The target is a TfoX N-terminal domain-containing protein from the Microgenomates group, possibly a single domain of it.

Target sequence: MAKDSGFHEYVMNEVLREIPGVTSRPMFGDWGIYQGGLFFALIADARLYFKVGETNKADYESAGSEPFVYKGRDGKAMTMAYWELPAEVIDNPTQVRSWVEKSVEVARKAKKR

Starting design: GVSNEALRRIRRRMRELRAAASDLAAARRAGEKLIRVGEKYLDEDEIAMMRASFYRYAANETVSDYLEFADELEEVVDDIERENNQ

The two are predicted to dock like this:
């Protein structure tokens, strides 16, 4: 599986440019994205997914987004609680900041459990 | 964070996977054991990405795919180790 370094660079240097404390880690041909050590987003197959929980799921459903799907054991479709960021949000820096904040808060609450 | 001792345990299982790659059934079992070791140390979302990657590679049932998974995991482990040593 080949890395897509062009989309990764676009996400880190343009989409998330103004978000403080954002880092990434290579993750099995894809990328994990963190703020302050909290895993809140991922890149897979040149698509950007944000962490979704009870407080922000309606935003993604209303935009017609879908969760990240992968094949698990025995080829069954599995999902992560990460949904593709809508294109209209990616193009709007104010919205990007707002949606990052919600996903980071979801990630923060999950860590406290 | 993932301690350097945890990284050494993960690296040991990676070596077992590479050594088993010529026997596909053994390689699958070693990879599944490696995932269980990772579950002890990695963040829940990180381990989900590891599982996704492993089963994607394992579906092809080839030696080169198991070796590629091991190489990609090594990149993750090396990155964590660098972070630990800062």
């Amino acid at each position: 599986m080949a890395k897509d370094s062009g989309f990764h660079e676009y996400v880190m240097n343009e989409v998330l440019r103004e978000i403080p404390g954002v880092t990434s880690r290579p993750m099995f041909g894809d990328w994990g994205i963190y703020q302050g050590g909290l895993f809140f987003a991922l890149i897979a197959d040149a698509r950007l997914y944000f962490k979704v929980g009870e407080t922000n799921k309606a935003d993604y459903e209303s935009a017609g987004s879908e969760p990240f799907v992968y094949k698990g054991r025995d080829g069954k479709a599995m999902t992560m609680a990460y949904w593709e960021l809508p294109a209209e949000v990616i193009d709007n820096p104010t919205q990007v900041r707002s949606w990052v904040e919600k996903s980071v808060e979801v990630a923060r609450k999950a860590k406290k459990r | 964070g993932v301690s350097n001792e945890a990284l050494r345990r993960i690296r040991r299982r990676m070596r077992e996977l590479r050594a088993a790659a010529s026997d596909l059934a053994a390689a699958r079992r070693a990879g599944e054991k490696l995932i269980r070791v990772g579950e002890k140390y990695l963040d829940e979302d990180e381990i989900a990405m590891m599982r996704a990657s492993f089963y994607r590679y394992a579906a092809n049932e080839t030696v080169s795919d198991y070796l590629e998974f091991a190489d990609e995991l090594e990149e993750v482990v090396d990155d964590i180790e660098r972070e630990n040593n800062q």

The starting design is an 86-residue helical minibinder that meets the target mainly through helices 3 and 4. Binder M49 lies against target M27, F39, L42 and M80, while several binder side chains gather around target F28. Salt bridges join binder D45, E46 and R56 to target K51, R25 and D30, respectively. Every structure and binding outcome here is computed, not measured.

What do E to M at position 32 and E to Q at position 75 do to affinity for the target?

Prediction: They reduce it. Binder E32 in helix 2 pairs with target R73, and E75 in helix 4 with target K3. Neutral replacements lose both salt bridges, a plausible cause, so the starting design remains the running best.

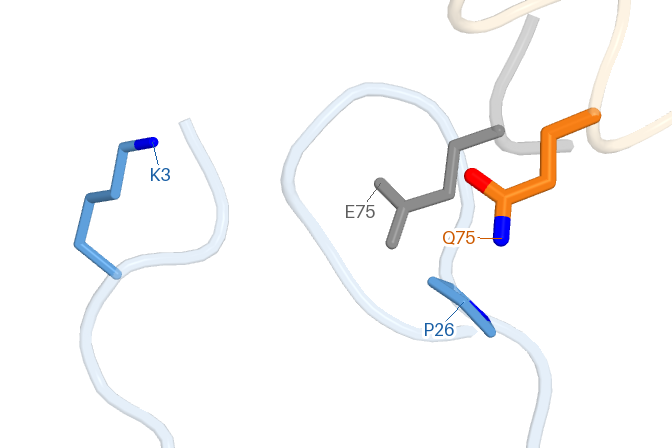
E to Q at position 75 near target K3 and P26; in close-ups, old side chains are gray, new ones orange and target residues blue. Here and below, any dashes link polar atoms that lie close in one sampled model; only those that persist from model to model count as bonds in the text.

How do E to D at position 46 and S to T at position 53 affect the bound state?

Prediction: It is greatly destabilised. In helix 3, binder E46 reaches target R25 and Y34, and S53 touches target F28. The mutant has no reliable placement, so it is only a guess that the shorter aspartate falls short or the branched threonine fits poorly.

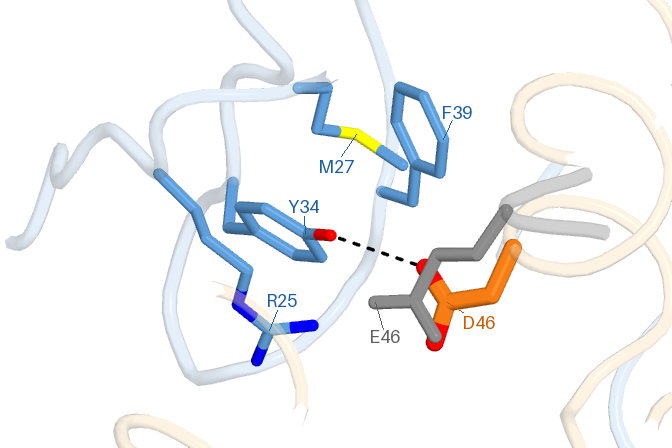
E to D at position 46, with target R25, M27, Y34 and F39.

How do Y to R at position 57 and L to K at position 73 change affinity?

Prediction: They probably lower it sharply. Binder Y57 only grazes target M1, whereas L73 in helix 4 rests on target F28. A charge beside that ring may be costly, but the modelled complex is too uncertain to tell.

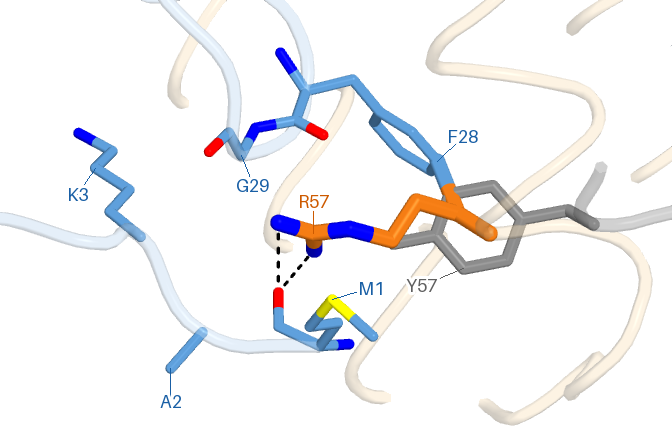
Y to R at position 57, with target M1, A2, K3, F28 and G29.

Is binding worse or better with R to M at position 28 and Y to M at position 57?

Prediction: Much worse, with no dependable docking. Binder R28 in helix 2 merely brushes target R73 and D74, and Y57 is similarly peripheral, so the contacts do not explain it.

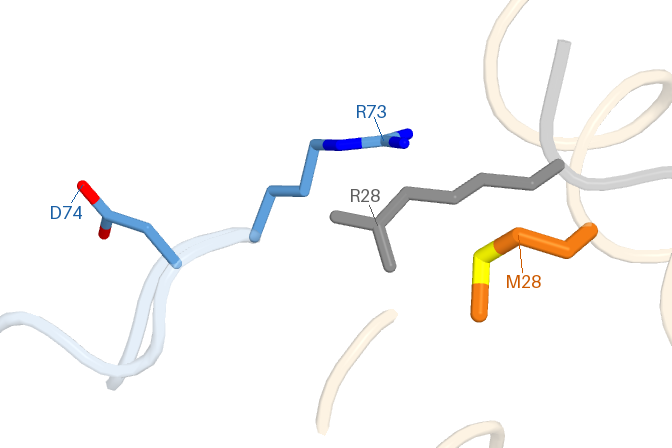
R to M at position 28, with target R73 and D74.

Do R to M at position 28, A to F at position 52 and F to T at position 69 make a better binder?

Prediction: No, a far worse one, again without a convincing placement. Binder A52 in helix 3 sits against target Y70, where a ring may crowd. Threonine also removes the helix 4 ring that meets target F28. Neither effect is separable from the change at 28.

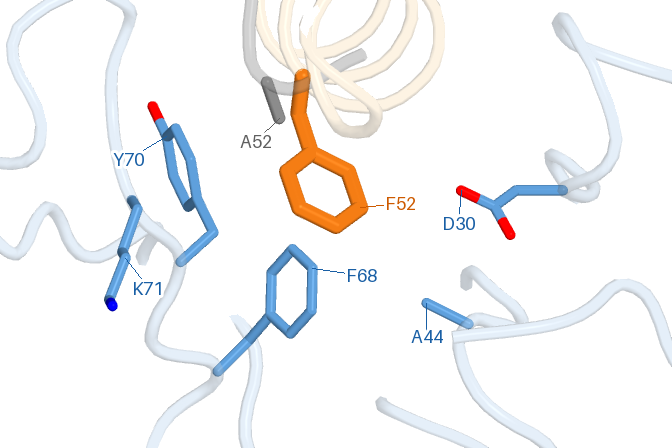
A to F at position 52, with target D30, A44, F68, Y70 and K71.

What do M to L at position 49 and I to L at position 80 do to affinity?

Prediction: They reduce it greatly. Binder L49 keeps target M27 and L42 and gains D30, but loses F39 and M80. Binder position 80 still touches target R25, though neighbouring D79 loses its salt bridge there. Either loss could matter.

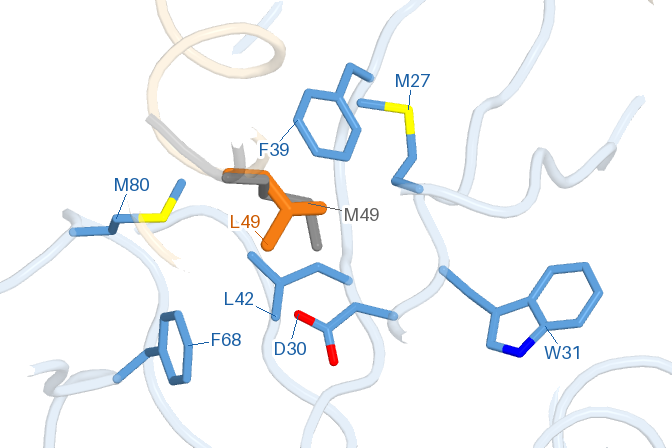
M to L at position 49, with target residues including M27, F39, L42 and M80.

How would you characterise the impact of E to F at position 61 and E to D at position 72 on the bound state?

Prediction: It is stabilised, and this mutant becomes the running best. Binder loop residue 61, previously without steady contact, now lays a ring on target F28, plausibly burying more nonpolar surface. The binder shifts, and the backbone hydrogen bond from its residue 72 moves from target G29 to F28.

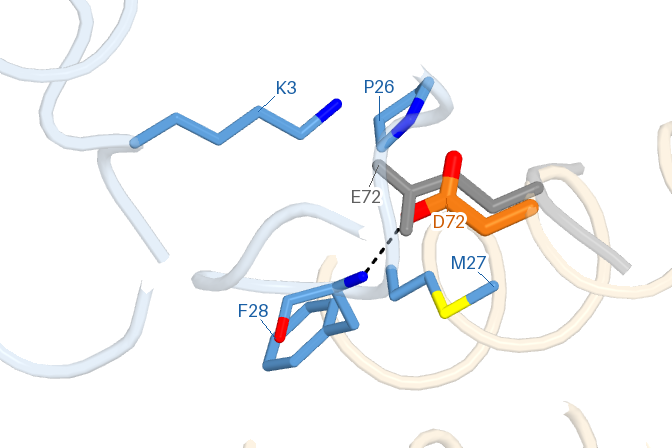
E to D at position 72, old binder overlaid on the new pose, with target K3, P26, M27 and F28.

How do M to L at position 49, Y to R at position 55 and Y to R at position 57 change affinity?

Prediction: They probably raise it, and all three carry forward. Binder R57 replaces tyrosine's hydrogen bond to target D30 with salt bridges to D4 and D30, a good match for this acidic patch. Binder L49 retains target F39 and M80 this time, and R55 still lies along target G72 and R73. Two of these substitutions appear in earlier losing mutants, so context seems to matter.

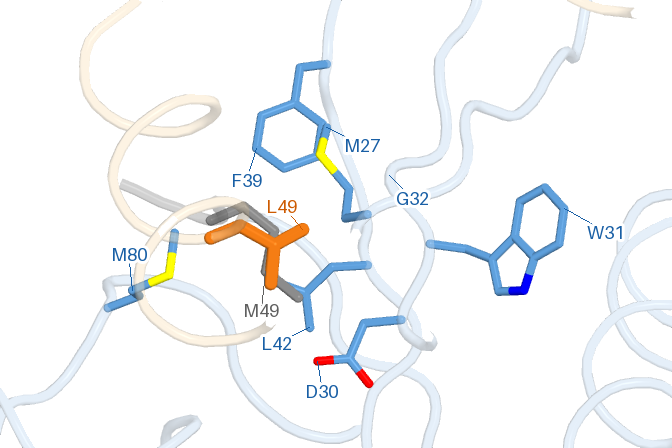
M to L at position 49, with target residues including M27, F39, L42 and M80.

Is binding worse or better with E to R at position 32, F to Y at position 54 and F to Y at position 69?

Prediction: Far worse. Binder position 32 has no steady contact either way. Binder Y54 nearly leaves target F28, while Y69 keeps F28 but loses P26 and M27. The added hydroxyls may suit this nonpolar cluster poorly.

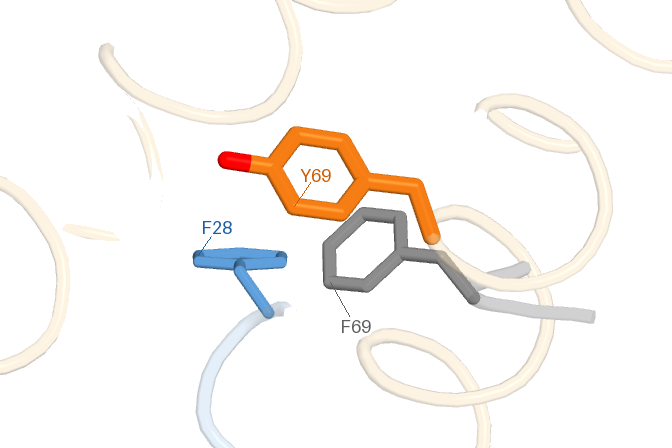
F to Y at position 69, old binder overlaid on the new pose, with target F28.

Do A to L at position 70 and E to R at position 74 improve the binder?

Prediction: No, they make it much worse. Neither helix 4 position holds a steady target contact, before or after, so direct contacts offer no explanation.

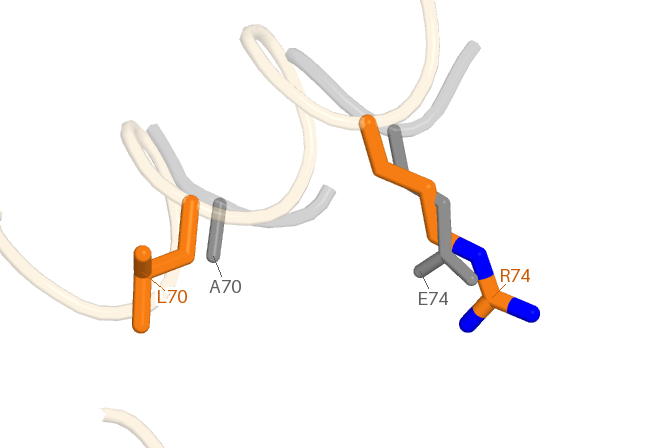
A to L at position 70 and E to R at position 74, old binder overlaid on the new pose, with no target residue close enough to draw.

What happens to affinity with G to A at position 31 and E to R at position 74?

Prediction: It falls steeply. Binder position 31 in helix 2 loses only a glancing touch on target F28. The charge reversal at 74, shared with the previous mutant, is suspect but never tested alone.

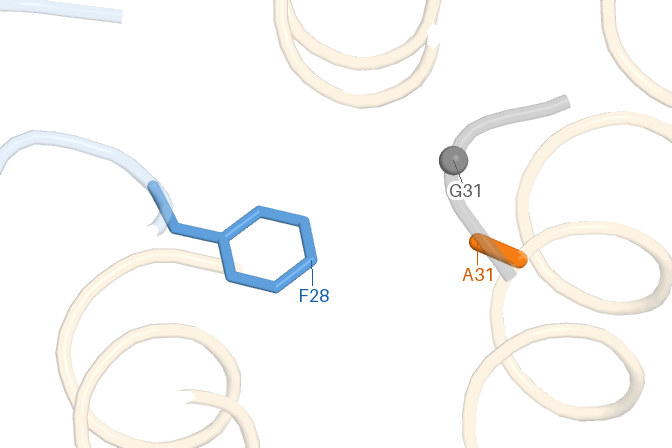
G to A at position 31, with target F28.

How does the bound state respond to L to I at position 42, F to I at position 54 and R to Q at position 55?

Prediction: It is strongly destabilised. Binder loop residue 42 loses a faint contact with target R25, while I54 still meets target F28 and Q55 target G72 and R73. Losing a ring beside F28 may hurt, but the contacts say little.

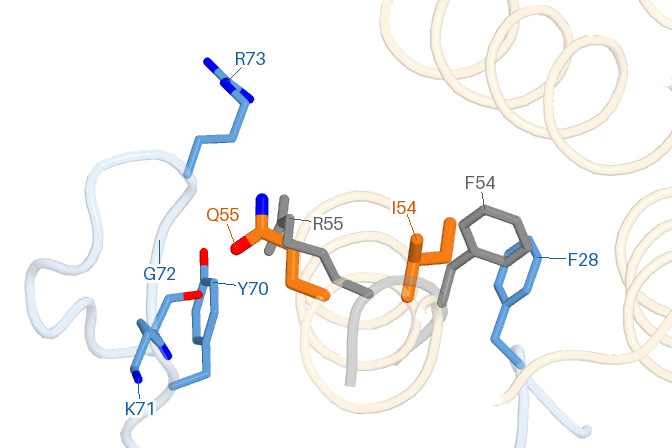
R to Q at position 55 and F to I at position 54, with target F28 and Y70 through R73.

How do M to Y at position 50 and S to I at position 53 change affinity?

Prediction: They probably lower it substantially. Binder Y50 keeps methionine's contacts with target M27 and F28. Binder S53 hydrogen-bonds to target D30 and the M27 backbone, which isoleucine's side chain cannot do, suggesting a small polar residue fits better.

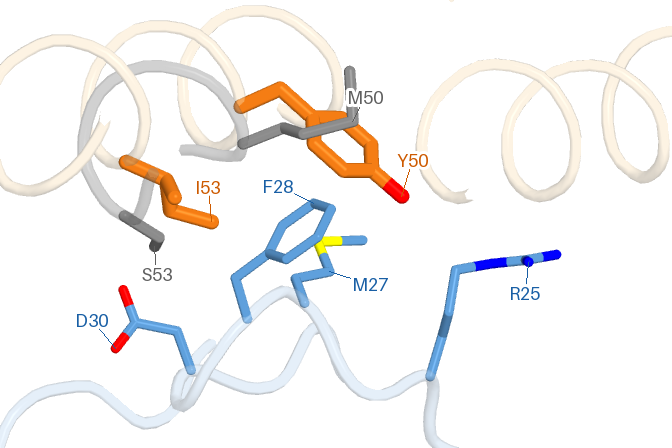
S to I at position 53 and M to Y at position 50, with target R25, M27, F28 and D30.

Is binding worse or better with E to L at position 46 and D to S at position 65?

Prediction: Much worse. Binder L46 touches target M27 and F39 but gives up the salt bridge to R25 and hydrogen bond to Y34, a likely cost. In helix 4, binder position 65 trades contact with target M1 for a graze of F28.

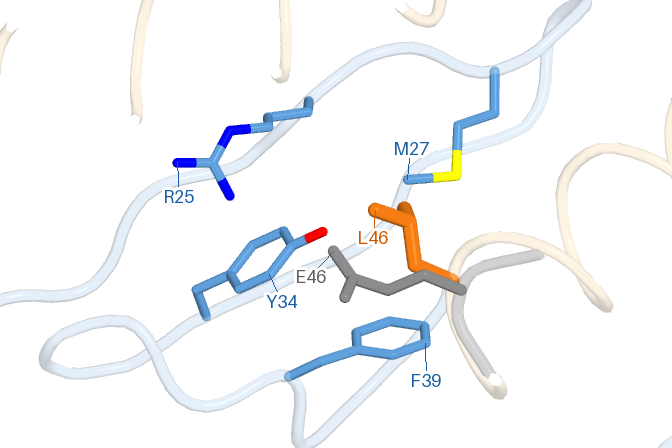
E to L at position 46, with target R25, M27, Y34 and F39.

Do A to Q at position 48 and F to L at position 61 give a better binder?

Prediction: No, a far weaker one. Binder Q48 keeps target M80 and adds hydrogen bonds to Y70 and the T79 backbone. However, binder L61 loses target F28, which may outweigh those gains.

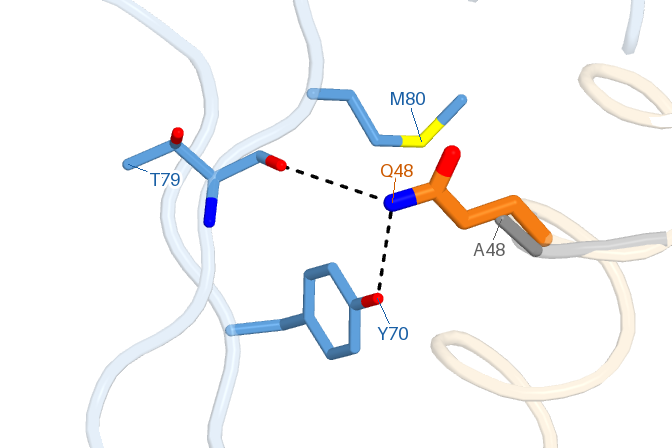
A to Q at position 48, with target Y70, T79 and M80.

What do A to M at position 52, R to H at position 55 and F to M at position 69 do to affinity?

Prediction: They reduce it. Binder M52 leaves target Y70 for F68 and M78 through M80, and H55 leaves target G72 and R73 for Y70 and M78. Binder M69 keeps only target F28, which binder F54 and F61 lose. That thinner aromatic packing may be responsible.

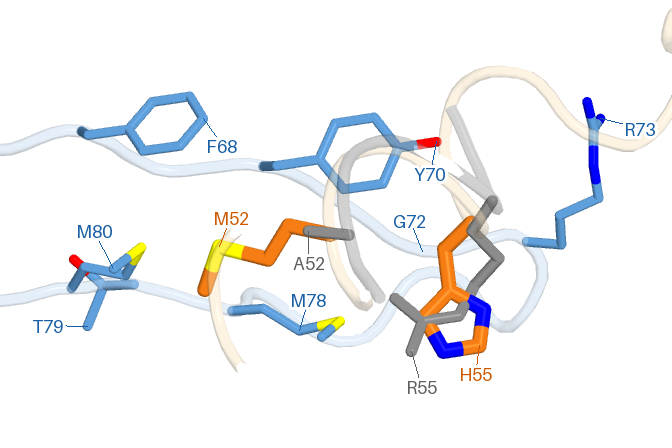
A to M at position 52 and R to H at position 55, with target residues including F68, Y70, R73 and M78.

How is the bound state affected by L to W at position 34, E to M at position 46 and F to Y at position 61?

Prediction: It is heavily destabilised. Binder M46, like leucine, loses the polar links to target R25 and Y34, again suggesting glutamate's value. Binder Y61 swaps packing on target F28 for a bond to its backbone, and W34 in helix 2 has no steady contact.

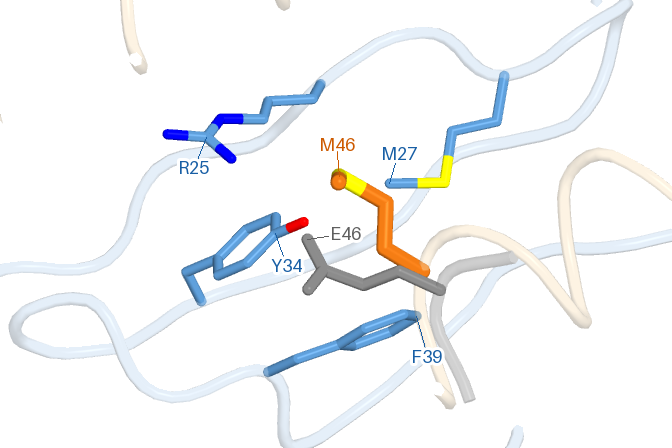
E to M at position 46, with target R25, M27, Y34 and F39.

How do G to S at position 1 and R to V at position 51 change affinity?

Prediction: They probably raise it, and both join the running best. Neither original binder residue holds a steady contact; S1 makes none either, and V51 in helix 3 just brushes target Y70. Binder E46 gains target M27, but other contacts vanish, leaving the improvement unexplained.

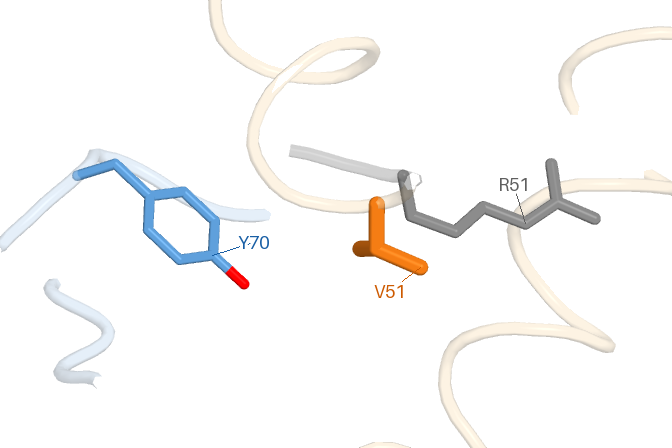
R to V at position 51, with target Y70.

Is binding worse or better with L to H at position 42, F to I at position 69 and V to I at position 76?

Prediction: Far worse. Binder H42 stays marginal, I69 adds target M1 and I76 adds target R25. Yet binder R57, F61 and D65 all stop packing on target F28, so replacing the ring at 69 may disturb that cluster.

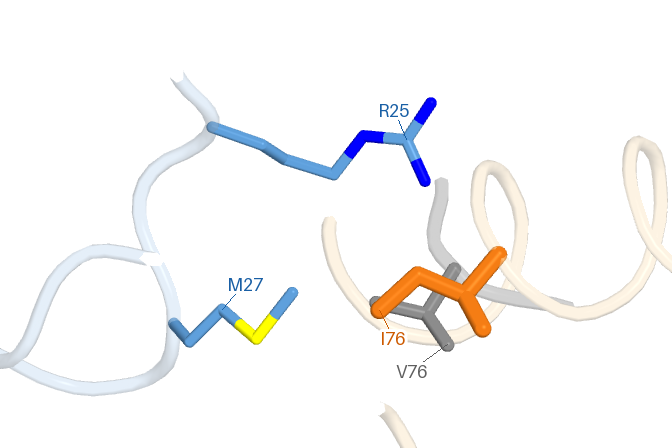
V to I at position 76, with target R25 and M27.

The best design overall carries S1, L49, V51, R55, R57, F61 and D72. It is predicted to bind far better than the start, with a confidently modelled interface.

Final design: SVSNEALRRIRRRMRELRAAASDLAAARRAGEKLIRVGEKYLDEDEIALMVASFRRRAANFTVSDYLEFADDLEEVVDDIERENNQ

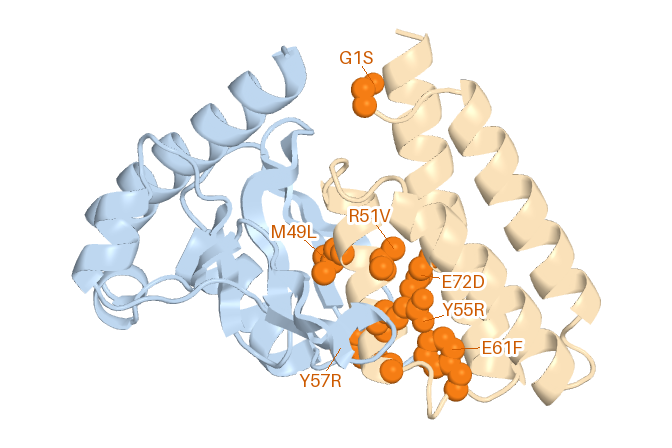
The final complex, target pale blue and binder pale orange, with side chains that differ from the start as orange spheres.

The predictions favor surrounding target F28 with phenylalanines at binder positions 61 and 69, and covering target M27, F39, L42 and M80 with a nonpolar residue at 49, here leucine. Alanines at binder 48 and 52 sit against target M80 and Y70.

Around this core, they favor matched polar groups on the binder: E46 for target R25 and Y34, D45 for target K51 and Y82, and S53, R56 and R57 for target D30. They disfavor shortening or neutralising binder E46, enlarging 52 or 53, replacing the phenylalanines at 54, 61 or 69, and arginine at 74. Because every mutant combines substitutions, these preferences remain inferences.